# Mutating a minibinder against the PurH MGS-like domain

The target was the MGS-like domain of the bifunctional purine biosynthesis protein PurH from Thermosynechococcus vestitus.

Target sequence: MGRMALLSTSNKQGLVELARALVQEFGFTLLSSGGTAKALQTAGIPVTTVSEYTGAPEILGGRVKTLHPKIHGGILARRDRPQDEADLQAQAIHPIDLVVVNLYPFAETIAQPNVTLAEAIEQIDIGGPTLIRAAAKNHAHVTVLV

Starting binder: SMKYAVAIYAWLAYDPKELSDEQLKEVIREAIAAFGAPDDSEETVDKVAEIVRNNTLTEVLRMLLESN

This is the structural model for those sequences.
Amino acid sequence: MGRMALLSTSNKQGLVELARALVQEFGFTLLSSGGTAKALQTAGIPVTTVSEYTGAPEILGGRVKTLHPKIHGGILARRDRPQDEADLQAQAIHPIDLVVVNLYPFAETIAQPNVTLAEAIEQIDIGGPTLIRAAAKNHAHVTVLV
Amino acid sequence: SMKYAVAIYAWLAYDPKELSDEQLKEVIREAIAAFGAPDDSEETVDKVAEIVRNNTLTEVLRMLLESN
């Protein structure tokens, strides 16, 4: 299995081109979810869904997708620490070397005409910022693209 | 390595072929802010714009991945 990239993004202009290059030119294994996974599949790009990889379904209306030890363990593991490597092996976790996420600005959501409080609350993105924080914490080993 | 990540933002956010030079530089300034990159000088903006104009996405991705 090649290096692993997590593509947790939507509405990115060049995502398919990036994903194709990652697979075809650099031998990456891609993880993705939702509409992103469908878009990649439609373009003929091999992708593993986050649910297939973790064995856990998306739950709570999609609020919980990437908040899983196999995702965050893959991002946070220090590649130069034997105990971290042992932990990954024991849990069948693969390192994630690249994380592609979009920043989902809350201010942009609440500026939309006719947005209700309930709609604004549901637009609060938890997964993306958490992935970014994990990748930043482990920046010595993990690349993030936004 | 940061400049290559900033350059890739242009392809992820827009089609850089469709942007004027000034539009491309504005996209690059946006990316610098999003990454929190410490060097936000116009010299750096110009260098990144040159990278975007003179390379394919795959070439820039190779530069990013080889710089790690």
């Amino acid at each position: 299995m090649g290096r692993m990239a997590l593509l947790s993004t939507s509405n990115k202009q060049g995502l398919v081109e990036l994903a194709r290059a990652l697979v075809q030119e650099f031998g990456f294994t891609l993880l993705s979810s939702g509409g992103t996974a469908k878009a990649l599949q439609t373009a003929g790009i091999p992708v593993t869904t986050v649910s297939e990889y973790t064995g856990a379904p998306e739950i709570l209306g999609g609020r919980v997708k990437t908040l899983h030890p196999k995702i965050h363990g893959g991002i946070l593991a220090r590649r130069d620490r034997p105990q971290d490597e042992a932990d990954l092996q024991a849990q069948a976790i693969h390192p994630i070397d690249l994380v592609v996420v979009n920043l989902y600005p809350f201010a942009e959501t609440i500026a939309q005409p006719n947005v209700t409080l309930a709609e604004a609350i549901e637009q609060i993105d938890i997964g993306g910022p958490t992935l970014i924080r994990a990748a930043a914490k482990n920046h010595a080993h993990v690349t993030v693209l936004v | 390595s940061m400049k290559y990540a900033v350059a890739i933002y242009a392809w992820l956010a827009y089609d850089p072929k469709e942007l004027s030079d000034e539009q491309l530089k504005e996209v690059i300034r946006e990316a610098i802010a999003a990454f929190g990159a410490p060097d936000d000088s116009e010299e750096t903006v110009d260098k990144v714009a040159e990278i975007v104009r003179n390379n394919t996405l795959t070439e820039v991705l190779r530069m990013l991945l080889e710089s790690n």

Every structure here, and every gain, loss or tie, was computed rather than measured.

## 1. Phe35→Tyr

Phe35→Tyr, in binder helix 2, increased predicted affinity greatly and became the baseline. The ring still lay against target Leu145 and Val146, while the added hydroxyl hydrogen-bonded to the Val146 backbone. Gaining a polar anchor without giving up packing probably explained the benefit.

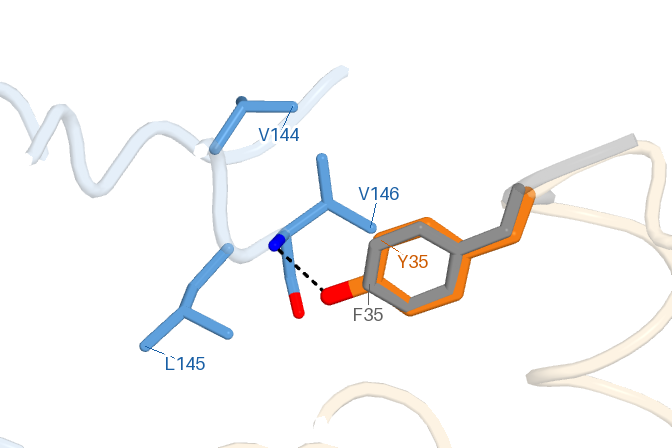
Phe35→Tyr, with the old side chain gray, the new one orange, and target Val144, Leu145 and Val146 blue. Each close-up shows one of several predicted models, with close polar atoms joined by dashes; the description keeps to bonds found in a majority of the models.

## 2. Tyr14→Val

The modelled interface deteriorated with the loop mutation Tyr14→Val, so tyrosine stayed. Both residues only grazed target Gln13. Elsewhere, binder Arg62 lost its salt bridge to target Glu25, but the local contacts offered no explanation.

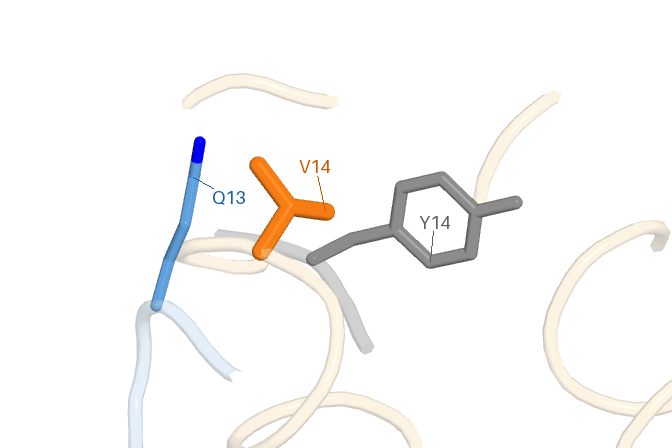
Tyr14→Val beside target Gln13.

## 3. Val27→Ala + Leu65→Phe

Predicted affinity increased with Val27→Ala + Leu65→Phe, and both were kept. In helix 4, Phe65 retained leucine's contacts with target Phe26 and Phe28 and also reached Leu22, although binder Leu61 and Leu64 lost some packing. An aromatic ring plausibly suited this hydrophobic patch. Position 27, in helix 2, had no stable target contact either way, but neither mutation was tested alone.

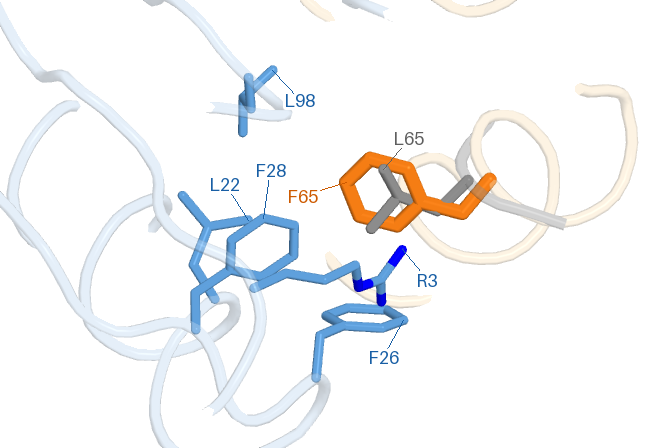
Leu65→Phe among target Leu22, Phe26 and Phe28.

## 4. Leu64→Phe + Phe65→Trp

Leu64→Phe + Phe65→Trp decreased predicted affinity sharply and was discarded. Phe64 pressed against target Thr143 and Leu145, which leucine had only brushed. Trp65 kept target Phe28 but traded Leu22 and Phe26 for Leu98 and Thr143. The indole may have been too large for the original site, though Phe64 could have shared the blame.

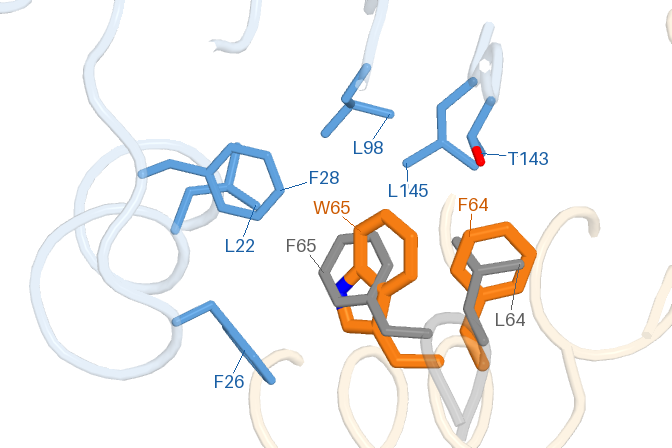
Leu64→Phe + Phe65→Trp with target Phe26, Phe28, Leu98, Thr143 and Leu145.

## 5. Ala13→His

With Ala13→His in helix 1, the modelled interface improved, giving a new baseline. Alanine had hardly reached target Gln13, whereas histidine hydrogen-bonded to target Lys12 and rested on Val146. Its polar ring seemed to suit a spot offering both kinds of partner.

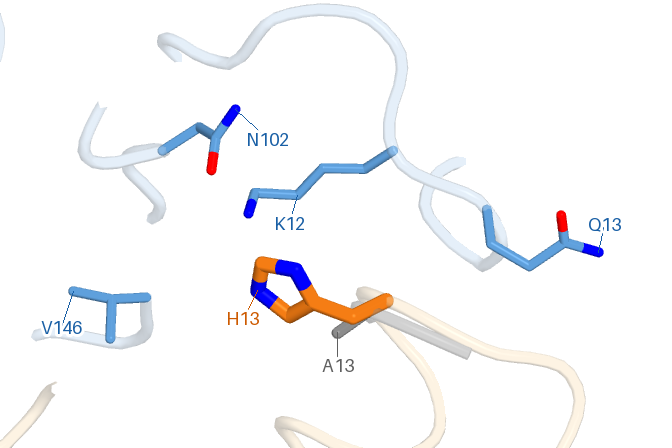
Ala13→His near target Lys12, Gln13 and Val146.

## 6. Leu12→Ala + Leu57→Phe

A large decrease in predicted affinity ruled out Leu12→Ala + Leu57→Phe. In helix 1, Leu12 had packed against target Lys12 and Leu18 and shared a backbone hydrogen bond with Gln13; alanine merely skimmed Gln13 and Gly14. In helix 4, Phe57 kept leucine's partners, target Glu17 and Leu18. Lost packing at binder position 12 was therefore the likelier cause, though it was not isolated.

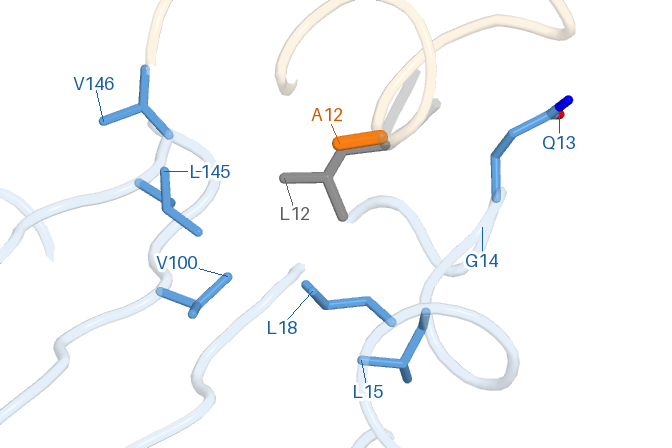
Leu12→Ala facing target Gln13, Gly14 and Leu18.

## 7. Tyr9→Lys + Leu61→Met

Tyr9→Lys + Leu61→Met made the modelled interface deteriorate severely, and the baseline stood. In helix 1, Lys9 replaced tyrosine's packing against target Val146 with a hydrogen bond to its backbone, and binder Ile8 lost target Leu145. In helix 4, Met61 added target Ala21 and Leu22 to Leu18 and Phe26. The lost helix 1 packing may have outweighed these gains, or methionine's flexibility may have carried its own cost.

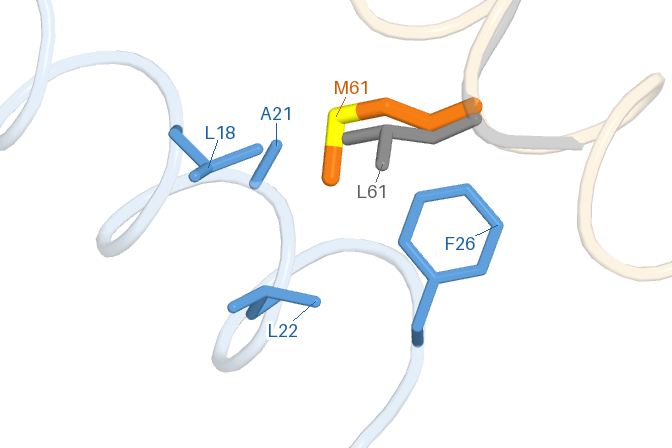
Leu61→Met with target Leu18, Ala21, Leu22 and Phe26.

## 8. Phe65→Gly

Predicted affinity decreased steeply for Phe65→Gly, which was dropped. Without the ring that had covered target Leu22, Phe26 and Phe28, the binder could not be placed reliably. Glycine probably removed a hydrophobic anchor and may also have loosened helix 4.

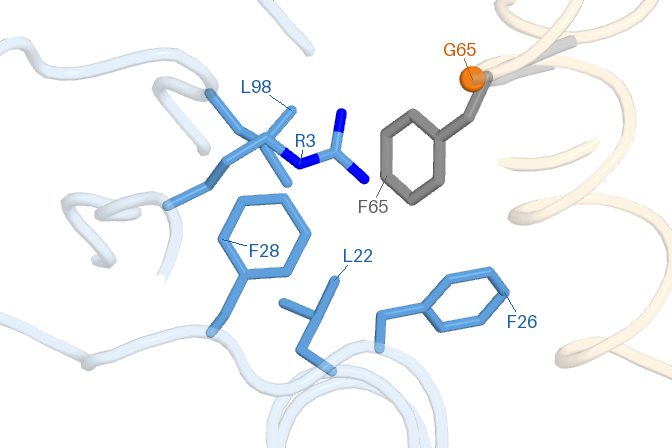
Phe65→Gly opposite target Leu22, Phe26 and Phe28.

## 9. Leu57→Ala + Leu64→Phe

The modelled interface deteriorated under Leu57→Ala + Leu64→Phe, so neither was kept. Ala57 still met target Glu17 but fell short of Leu18. Phe64 settled against target Thr143 and Leu145, while binder Asn68 lost its hydrogen bond to Thr143. Either loss could have mattered, and new contacts from binder Ile8 and Trp11 apparently did not compensate.

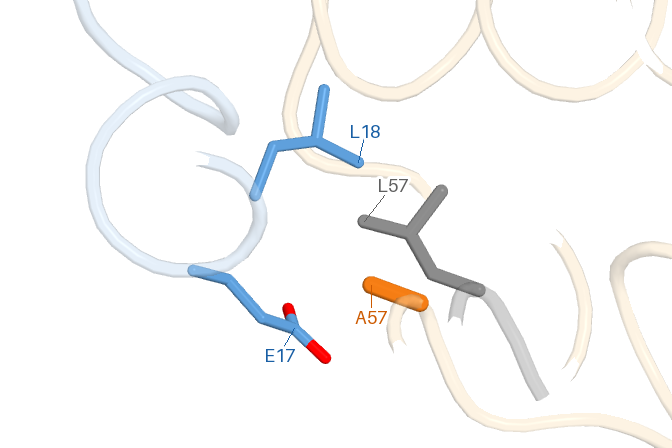
Leu57→Ala beside target Glu17 and Leu18.

## 10. Arg62→Ile

Arg62→Ile, in helix 4, decreased predicted affinity and was set aside. Both side chains contacted target Phe26, but binder Thr58 lost its hold on that ring. Arginine's charge may also have complemented target Glu25, although their salt bridge was absent from this baseline's model.

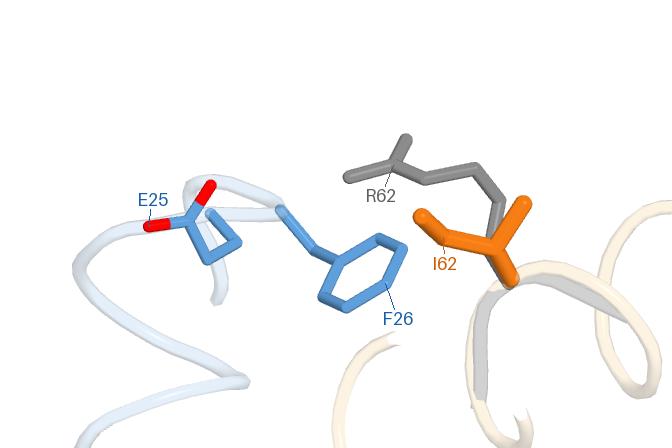
Arg62→Ile next to target Glu25 and Phe26.

## 11. Trp11→Asn

Trp11→Asn, in helix 1, brought a large decrease in predicted affinity and was rejected. Tryptophan had shared a backbone hydrogen bond with target Gly14, while the mutant had no dependable binding position. A backbone bond did not explain the need for this side chain, whose bulk perhaps supported the binder's own fold.

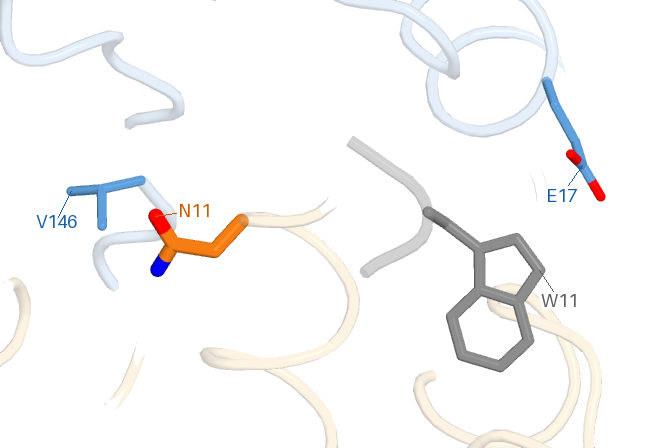
Trp11→Asn laid onto the baseline's pose, with target Glu17 and Val146.

## 12. Trp11→Gln

With Trp11→Gln, the modelled interface deteriorated greatly, and tryptophan remained. Glutamine lost the backbone bond to target Gly14 and made only glancing contact with Val146. Since glutamine suits helices better than asparagine, the shared problem was more likely the missing ring than helix propensity.

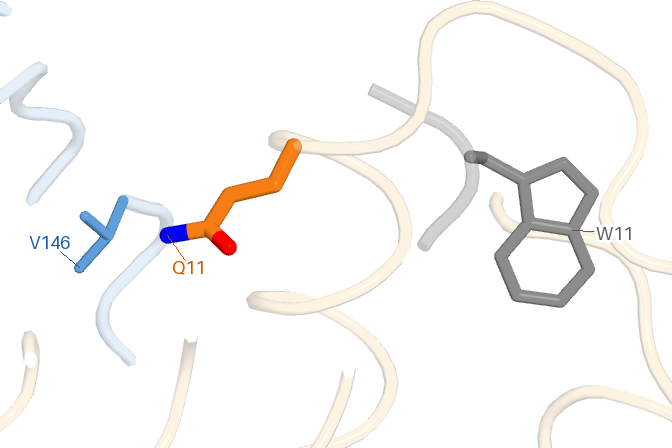
Trp11→Gln near target Val146, with the old binder laid onto the new pose.

## 13. Ile8→Arg + Leu57→Lys

Ile8→Arg + Leu57→Lys decreased predicted affinity drastically and went no further. Ile8, in helix 1, had lain against target Leu145, and binder Leu57 against target Glu17 and Leu18. No trustworthy bound arrangement emerged for the mutant. Burying charge against leucines was probably costly, though the two effects could not be separated.

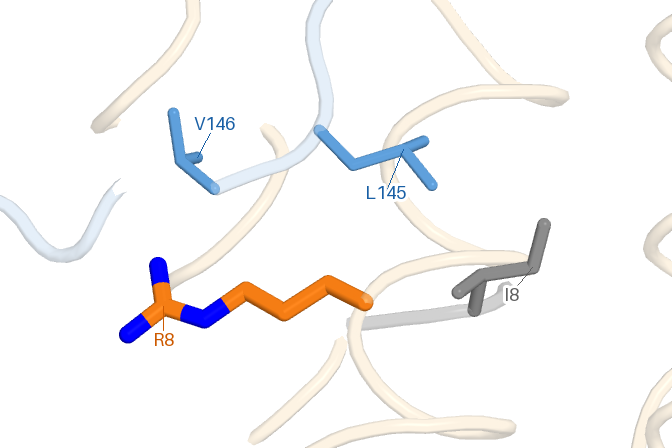
Ile8→Arg laid onto the baseline's pose, with target Leu145 and Val146.

## 14. Ile8→Ser

On its own, Ile8→Ser caused a steep decrease in predicted affinity, so isoleucine stayed. The binder's placement became uncertain, suggesting that a small polar side chain could not replace the hydrophobic contact with target Leu145.

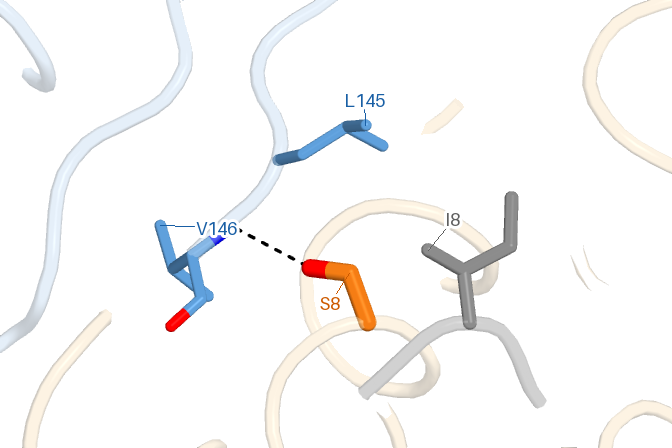
Ile8→Ser facing target Leu145 and Val146.

## 15. Leu12→Ile

Predicted affinity was essentially unchanged by Leu12→Ile, which was not adopted. Isoleucine kept target Leu18, lost Lys12 and shifted the backbone hydrogen bond from Gln13 to Gly14. Binder Leu61 and Leu64 regained some packing. Either aliphatic isomer seemed able to fill this site.

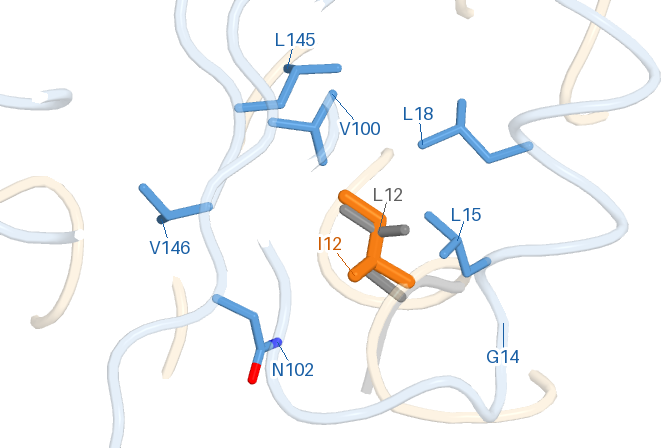
Leu12→Ile among target Gly14, Leu15, Leu18 and Val100.

## 16. Thr58→Lys + Leu64→Tyr

For Thr58→Lys + Leu64→Tyr, both in helix 4, the modelled interface deteriorated and the baseline held. Lys58 touched target Glu25 without forming a salt bridge and lost Phe26. Tyr64 leaned on target Thr143 and Leu145, while binder Asn68 lost its bond to Thr143. As in mutant 9, a ring at position 64 may have crowded the binder's tail.

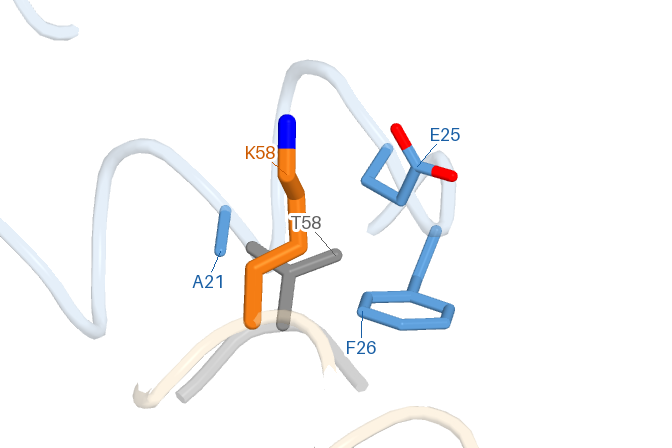
Thr58→Lys with target Ala21, Glu25 and Phe26.

## 17. Phe65→Ile

Phe65→Ile left predicted affinity about level, and phenylalanine was retained. Isoleucine held target Phe26 and Phe28 but gave up Leu22, which binder Leu61 picked up amid other packing shifts. The site apparently needed hydrophobic bulk more than aromaticity.

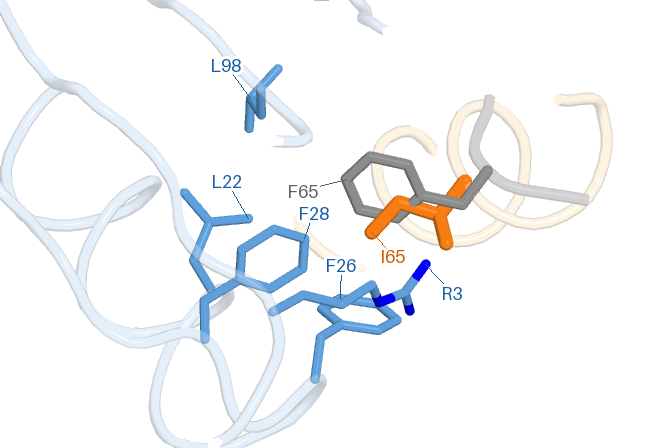
Phe65→Ile beside target Leu22, Phe26 and Phe28.

## 18. Ala5→Pro + Asn68→Gln

The modelled interface improved with Ala5→Pro + Asn68→Gln, and both entered the baseline. Pro5 sat against target Leu145, which alanine had scarcely reached; proline is often tolerated this early in a helix. At the binder's C-terminus, Gln68 preserved the hydrogen bond to target Thr143. The added packing was a plausible cause, but glutamine's longer reach could also have helped.

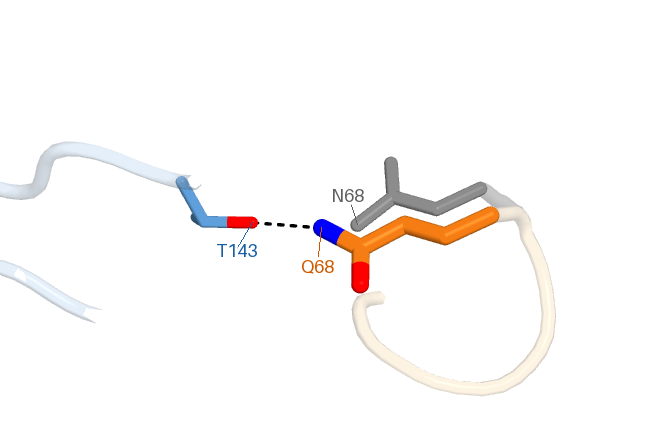
Asn68→Gln next to target Thr143.

## 19. Trp11→Phe

Trp11→Phe made no appreciable difference to predicted affinity and was not carried forward. Both rings lightly brushed target Gln13 and Gly14, with tryptophan also grazing Glu17. Binder His13 gained a hydrogen bond to the target Val146 backbone, while binder Tyr14 lost one to target Gln13. Set against asparagine and glutamine, this suggested that a large hydrophobic ring was what mattered.

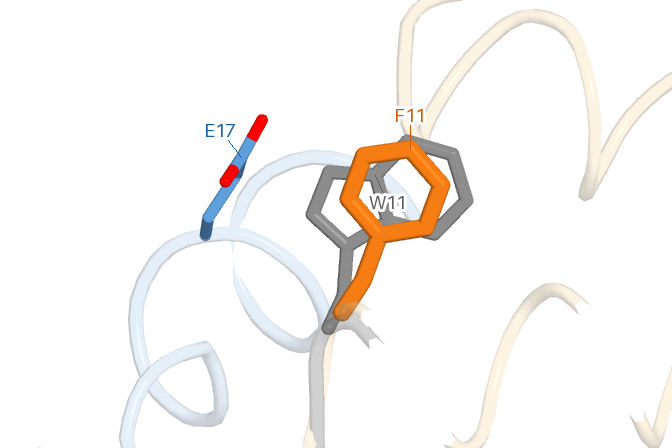
Trp11→Phe near target Glu17.

## The resulting design and what the target wants

The best design was mutant 18, carrying Ala5→Pro + Ala13→His + Val27→Ala + Phe35→Tyr + Leu65→Phe + Asn68→Gln. Its interface was modelled with confidence, and its predicted affinity was far above that of the start.

Final sequence: SMKYPVAIYAWLHYDPKELSDEQLKEAIREAIAAYGAPDDSEETVDKVAEIVRNNTLTEVLRMLFESQ

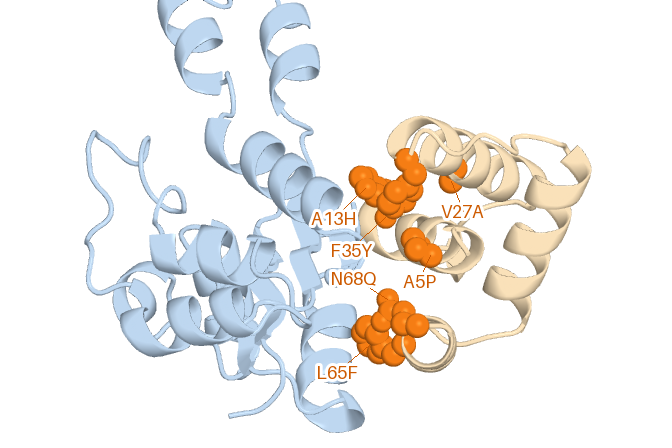
The whole final complex, with the target pale blue, the binder pale orange and side chains that differ from the start as orange spheres.

The predictions favored hydrophobic coverage of two target regions. At Leu145 and Val146, that meant binder Ile8, flanked by Pro5 and Tyr9. Across target Leu18, Leu22, Phe26 and Phe28, it meant leucine or isoleucine at binder position 12, leucines at 57 and 61, and phenylalanine or isoleucine at 65.

Around that core, they favored polar groups with partners, above all binder Tyr35 bonding to the target Val146 backbone. Binder Thr58 and Arg62 met target Glu25 and Phe26, and binder Gln68 bonded to target Thr143. Histidine helped at binder position 13, although its contacts varied between models. Aromatic residues were preferred at positions 11 and 14 despite little direct packing.

The predictions argued against serine at binder position 8, polar amides at 11, isoleucine at 62 and glycine at 65. On the weaker evidence of paired mutations, they also discouraged positive charge at 8, 9, 57 and 58, alanine at 12 and 57, aromatic rings at 64 and tryptophan at 65.